The target is 4a-hydroxytetrahydrobiopterin dehydratase from Bacteriovoracales.

Target sequence: MSLSQKNCIPCKGGVPPLRKEDKYKLLTELNPEWKLIDDDKKIFLEIKFKDFKSPMELANQIAMLADEQWHHPDLEISYGRLAIKMWTHKIDDLVESDFIFASKVDKLINEFSIRS

Starting minibinder sequence: SRERLVREAVEFAAREGFRMSEEDAREFLSYLVELLKRRAGLSEEEFFALAAGEDFSLLDDLVELYIRRARAARARR

This is the structural model for those sequences.
């Protein structure tokens, strides 16, 4: 089962952070442009565009995914840019669900790029 | 060391029924080093230490992913 086929598990405080070995393994399953940031406590993706409408449209699709999975990133939108930051706020670190979410975003990006 | 990781990768792949030459393993390790340096800021030395740790747990997981991808590409033909 690929990472994107799993569902995000609701965090009930007490889910421990991933070990860093597990973070590196899961990172290799994502789009190559995803990075670990903030002392390996968050994952980050930046996408470039040629207009303002396209990042807004993709961000709206990500919002629907986030509500469906009940797992929400921080999004930054500006002309020609969408930045996505994902982590689990309750523990200020990463769990598998953060990487599951990122893999679903990868599928949305691929589908978005095909339509564009 | 690098050579220990190469040998383990080849041996793990063989246990999984997949032929991986030492050259293939070196190329894969070089790819991982560059990927994790760019994406996570992980130095080569740090990666080698982590990959060898816990009886090669991380390395074996990464080789297993490599094998799955190679087999999937073959199946699509």
């Amino acid at each position: 089962m690929s990472l994107s086929q799993k569902n995000c598990i609701p965090c009930k405080g007490g889910v421990p952070p991933l070990r860093k070995e597990d973070k590196y393994k899961l990172l290799t399953e994502l789009n190559p442009e995803w990075k670990l940031i903030d002392d390996d406590k968050k994952i980050f993706l930046e996408i470039k565009f040629k207009d303002f409408k396209s990042p807004m449209e993709l961000a709206n699709q990500i919002a629907m995914l986030a509500d469906e999975q009940w797992h929400h990133p921080d999004l930054e939108i500006s002309y020609g840019r969408l930045a996505i930051k994902m982590w689990t706020h309750k523990i200020d670190d990463l769990v598998e669900s953060d990487f599951i979410f990122a893999s679903k975003v990868d599928k949305l990006i691929n589908e978005f790029s095909i339509r564009s | 060391s690098r050579e220990r990781l190469v040998r383990e990768a080849v041996e793990f792949a063989a246990r999984e029924g997949f032929r991986m030459s030492e050259e293939d393993a070196r190329e894969f390790l070089s790819y991982l080093v560059e990927l994790l340096k760019r994406r996570a800021g992980l130095s080569e030395e740090e990666f080698f230490a982590l990959a060898a740790g816990e009886d090669f747990s991380l390395l074996d997981d990464l080789v297993e992913l490599y094998i799955r991808r190679a087999r999937a590409a073959r199946a699509r033909r």

All structures and binding outcomes here are computed predictions, untested by experiment.

Is the binder mutation R38->N predicted to improve on the starting design?

Prediction: No, the two are roughly equal. In helix 2, R38 forms a salt bridge with target E33 and a hydrogen bond to the backbone of target P32. Asparagine only grazes target K35, so those bonds appear dispensable. The starting design remains the template, the best design so far, on which each candidate is built.

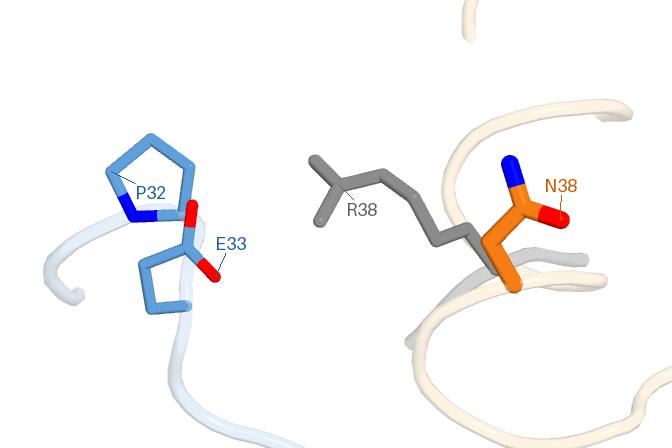
R38->N beside target P32 and E33, with the old side chain gray, the new one orange and target residues blue. The close-ups each come from a single predicted structure, whose polar contacts are dashed; some don't hold up in repeat predictions, and the text doesn't count them.

Is R39->D/L50->H/E54->Q/D61->E an upgrade over the template?

Prediction: No, it is a large downgrade, with no reliable binding pose. In the template, R39 hydrogen-bonds to the target backbone at L27, N31, P32 and W34, and L50 rests on target E21 and Y24. Binder E54 and D61 pair with target R19 and K25, respectively. Aspartate may be repelled by backbone carbonyls, but no single mutation can be blamed.

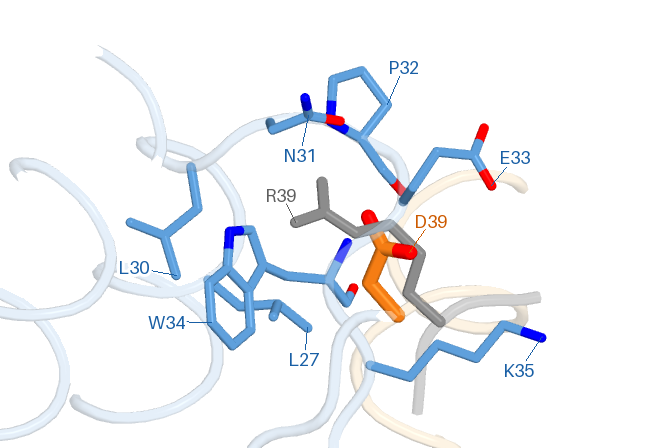
R39->D overlaid on the template's pose, near target L27 and L30 through K35.

Would you expect L62->Y to destabilise the complex?

Prediction: Yes, it is likely much less stable. L62 in helix 4 lies against target T28, whereas the tyrosine candidate cannot be placed with confidence. A large ring with a polar tip may not fit this space.

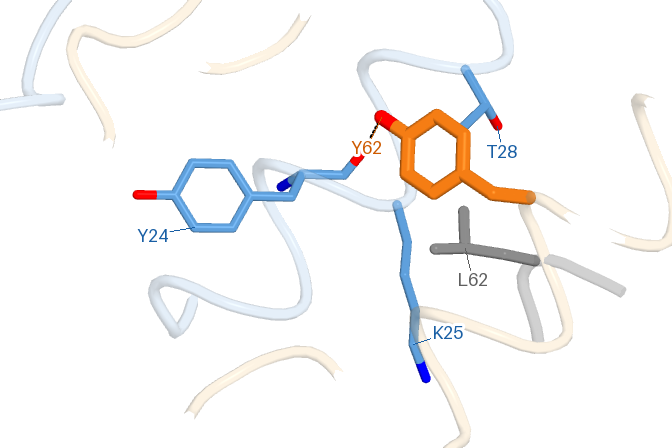
L62->Y beside target Y24, K25 and T28.

True or false: L36->F/R39->E/L42->K/E54->W would boost predicted affinity.

Prediction: False; expected affinity falls sharply, and no dependable pose emerges. The mutations replace two leucines that touch target Y24, reverse the charge at binder position 39 and remove the salt bridge to target R19. Any of these could contribute.

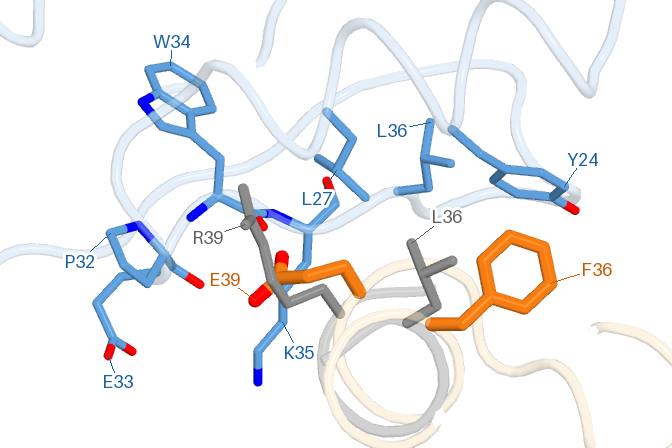
R39->E and L36->F overlaid on the template's pose, near target Y24, L27 and P32 through L36.

What consequence does R39->A have for binding?

Prediction: Modelled binding becomes much stronger. This helix 2 position loses its side-chain hydrogen bonds, but alanine packs against target L27 and K35 and keeps the backbone hydrogen bond to target L36. Binder L35 gains contact with target T28 and P32, and binder L62 with target K25, while binder A40 loses touch with target L36. A small side chain may let the helix settle better and avoid the cost of burying a charge. This candidate becomes the template.

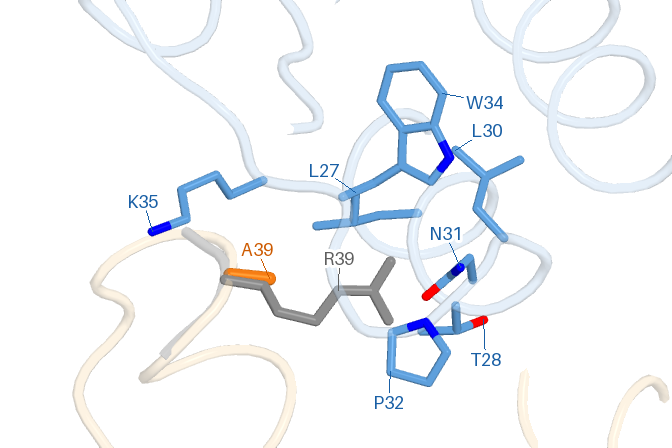
R39->A among target L27, T28, P32, W34 and K35.

Is binding preserved, improved or reduced following Y31->S/A40->I/L58->M/R68->S?

Prediction: Computed binding is greatly reduced, and the pose is uncertain. In the template, A40 touches target Y24 and L58 touches target E21, while Y31 and R68 engage the target little or not at all. Branched isoleucine might crowd target Y24, though its effect is not isolated.

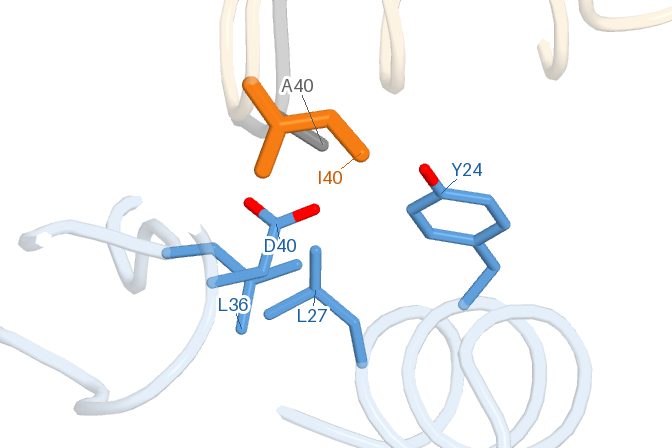
A40->I overlaid on the template's pose, near target Y24, L27, L36 and D40.

Is L65->I predicted to be an improvement on the template?

Prediction: Yes, it is an improvement. Both side chains lie against target K25 and E29 from helix 4, but binder R68 now forms a salt bridge with E29. Branching nearer the backbone may adjust the local fit enough to bring those charges together. The mutation is carried forward.

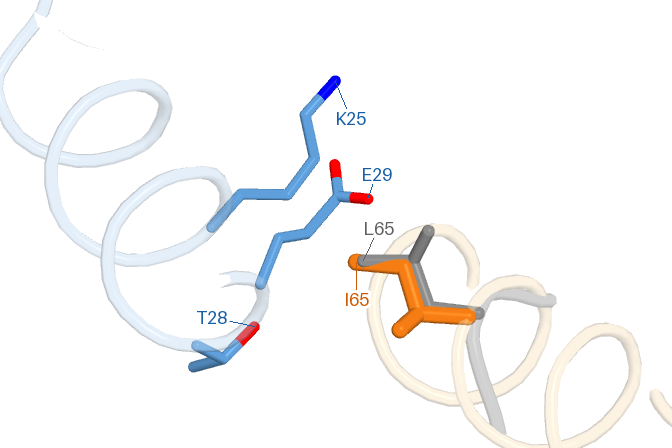
L65->I beside target K25, T28 and E29.

Is L36->E an upgrade over the template for binding?

Prediction: No, it is a steep downgrade. Binder L36 in helix 2 leans on target Y24, and with glutamate there no convincing complex forms. The likely cause is a charge placed where a nonpolar side chain covered the aromatic ring.

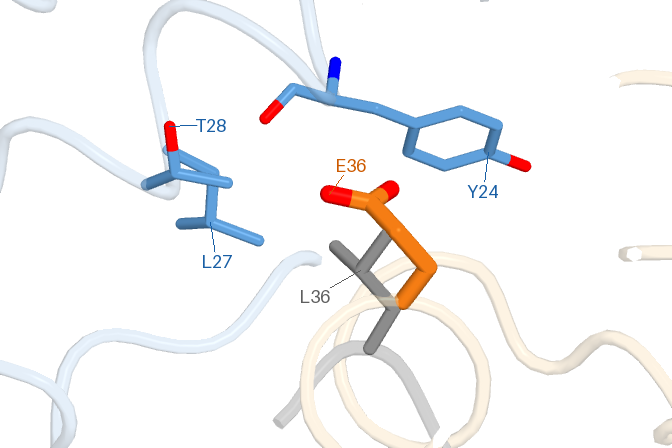
Binder L36->E overlaid on the template's pose, near target Y24, L27 and T28.

Would you expect V33->I/L35->H/S57->K/L58->F to destabilise the complex?

Prediction: No, the complex is likely stabilised. F58 in helix 4 keeps leucine's contact with target E21 and also reaches Y24. In helix 2, H35 retains the contacts with target T28 and P32, and binder L36 gains one with T28. Binder positions 33 and 57 make no lasting contact before or after. Extra aromatic packing is a plausible reason, but the credit belongs to the set, and all four mutations enter the template.

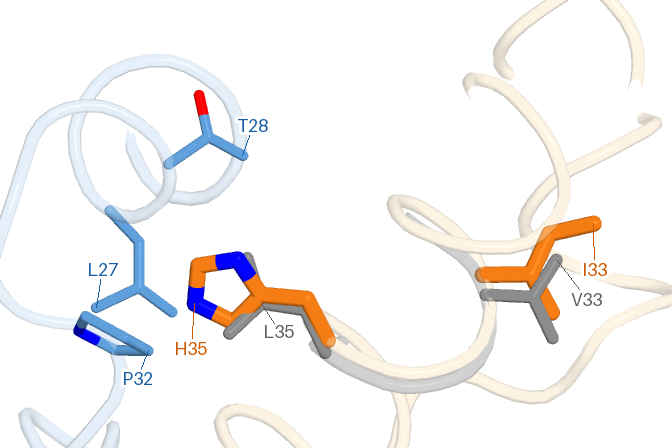
L35->H and V33->I, shown with target L27, T28 and P32.

True or false: E27->R/S30->D/H35->Y/L36->F would raise predicted affinity.

Prediction: False; expected affinity stays about level. Y35 adds packing and a hydrogen bond to the backbone at target L27, and F36 keeps leucine's contacts with target Y24 and T28. Binder positions 27 and 30 stay off the interface. However, binder R38, A39 and L62 lose their respective contacts with target E33, L27 and K25. Gains and losses may cancel, and the template stands.

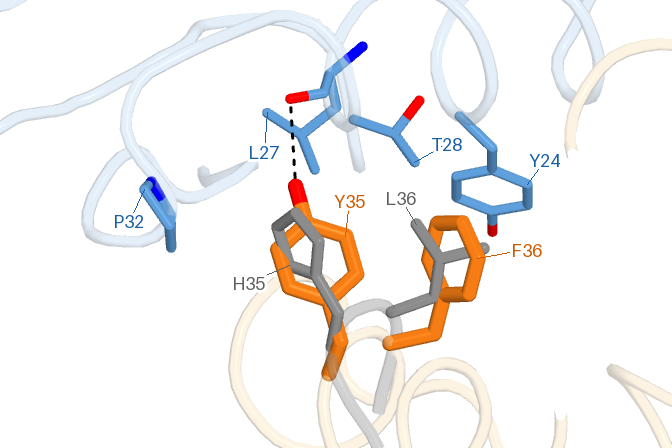
Binder H35->Y and L36->F beside target Y24, L27, T28 and P32.

What does R38->L/A39->W/L62->Y/I65->Y do to binding?

Prediction: Modelled binding becomes far weaker, with no trustworthy pose. R38's charge is removed, and large rings replace A39 against target L27, L62 against target K25 and T28, and I65 against target K25 and E29. Crowding would fit the earlier single mutations at positions 39 and 62, though each mutation's share is unknown.

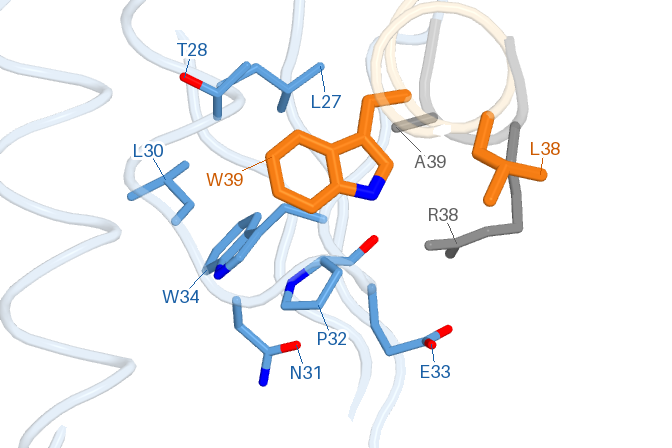
A39->W and R38->L overlaid on the template's pose, near target L27, T28 and L30 through W34.

Is binding preserved, improved or reduced following D61->W?

Prediction: Computed binding is greatly reduced. D61 in helix 4 both packs against target K25 and forms a salt bridge with it. Tryptophan keeps only the packing, and binder L50 loses contact with target E21. The missing charge, the added bulk or both may be responsible.

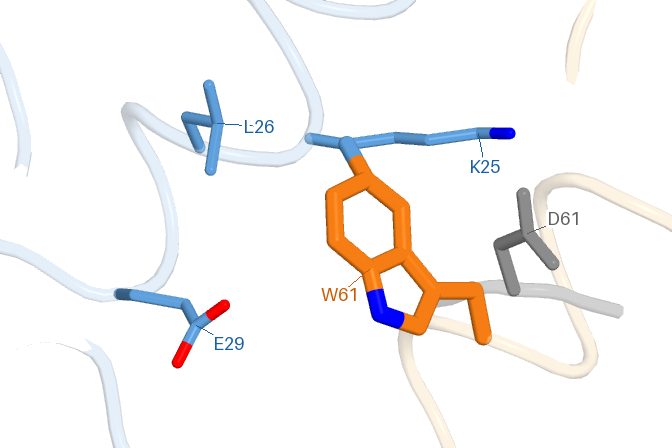
D61->W beside target K25, L26 and E29.

Is the R4->E candidate predicted to improve on the template?

Prediction: No, it is roughly equal. This helix 1 position makes no steady contact with the target with either charge, which probably explains the indifference. The template keeps R4.

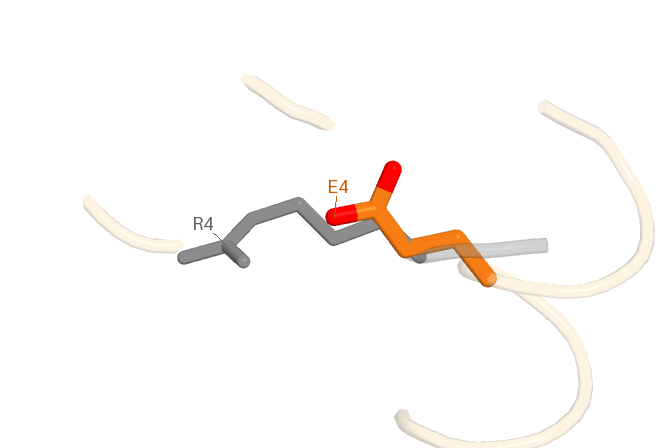
R4->E, with no target residue close enough to draw.

Is L32->S an upgrade for binding?

Prediction: No, it is a sideways move. Serine gives up this helix 2 position's contact with target T28, while binder L36 picks up target L27. The lost contact seems minor or compensated, and the template keeps L32.

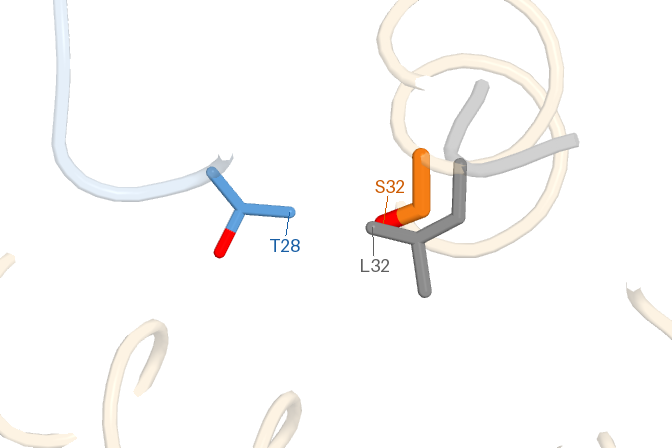
L32->S beside target T28.

Would you expect E16->Q to destabilise the complex?

Prediction: No, stability likely stays about the same. Neither glutamate nor glutamine engages the target from this helix 1 site, so the charge appears unimportant. The template is unchanged.

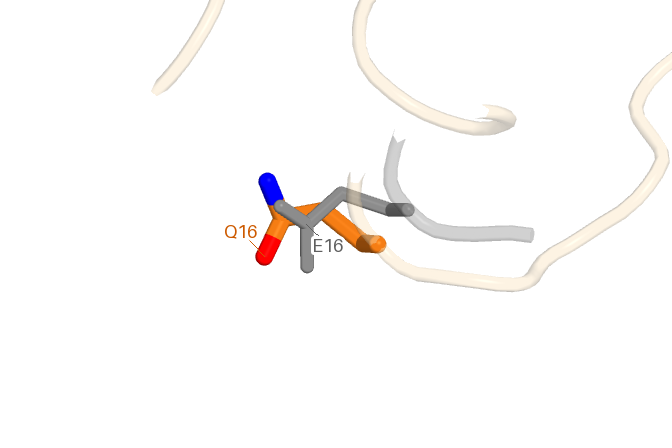
E16->Q, with no target residue near enough to show.

True or false: R38->L/L42->V/L50->H/D61->E would boost predicted affinity.

Prediction: False; expected affinity goes down. V42 still touches target Y24, and new hydrogen bonds join binder H50 to target E21, binder L38's backbone to target K35, and binder H35 to target L27's backbone. But the salt bridges to target E33 and K25 vanish, and binder L62 leaves target T28. Binder E61 and K57 also approach like charges, target D22 and R19 respectively. Poorer charge pairing may outweigh the new bonds, though no mutation is isolated. None is kept.

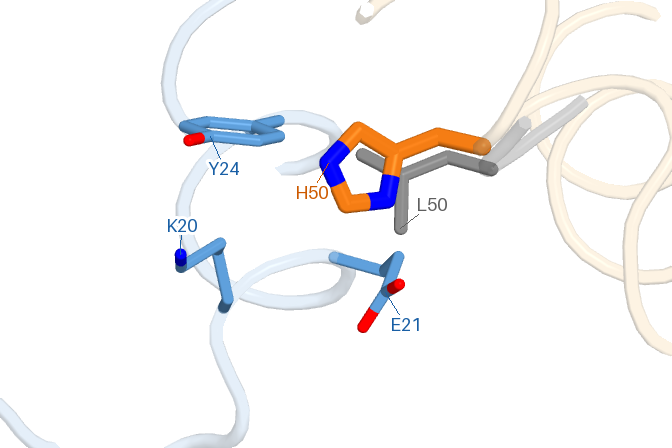
L50->H beside target K20, E21 and Y24.

The best design overall carries V33->I/L35->H/R39->A/S57->K/L58->F/L65->I and is predicted to bind far better than the start, through a confidently modelled interface.

Final sequence: SRERLVREAVEFAAREGFRMSEEDAREFLSYLIEHLKRAAGLSEEEFFALAAGEDFKFLDDLVEIYIRRARAARARR

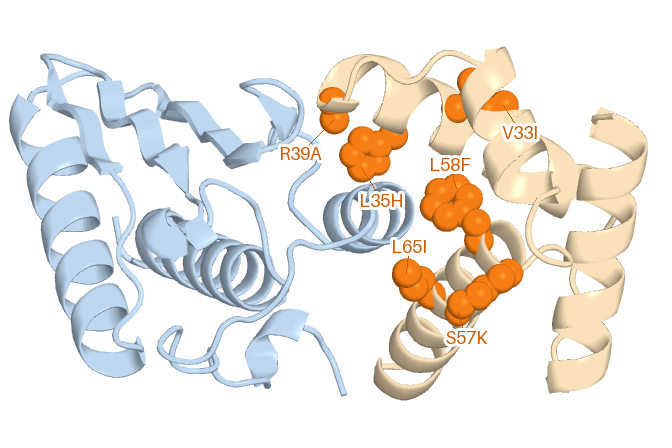
The final complex, with the target pale blue, the binder pale orange and side chains that differ from the start as orange spheres.

The predictions favor a binder that covers the target helix from E21 to E29 with mostly nonpolar side chains. Binder L36, A40, L42, L50 and F58 surround target Y24, while binder H35, L62 and I65 together cover target K25, T28, E29 and the nearby P32. The clearest single gains come from a small alanine at binder position 39 and isoleucine at 65. Position 36 suits a hydrophobic residue, and rings are accommodated at 35 and 58, though only tested alongside other mutations.

Around this core, binder E54, D61 and R68 pair with target R19, K25 and E29. Aspartate at 61 looks worth keeping, whereas binder positions 4, 16, 32 and 38 each tolerate the single mutation tried. The predictions disfavor glutamate at 36, tryptophan at 61 and tyrosine at 62 and, less certainly, acidic or bulky residues at 39 and added bulk at 40.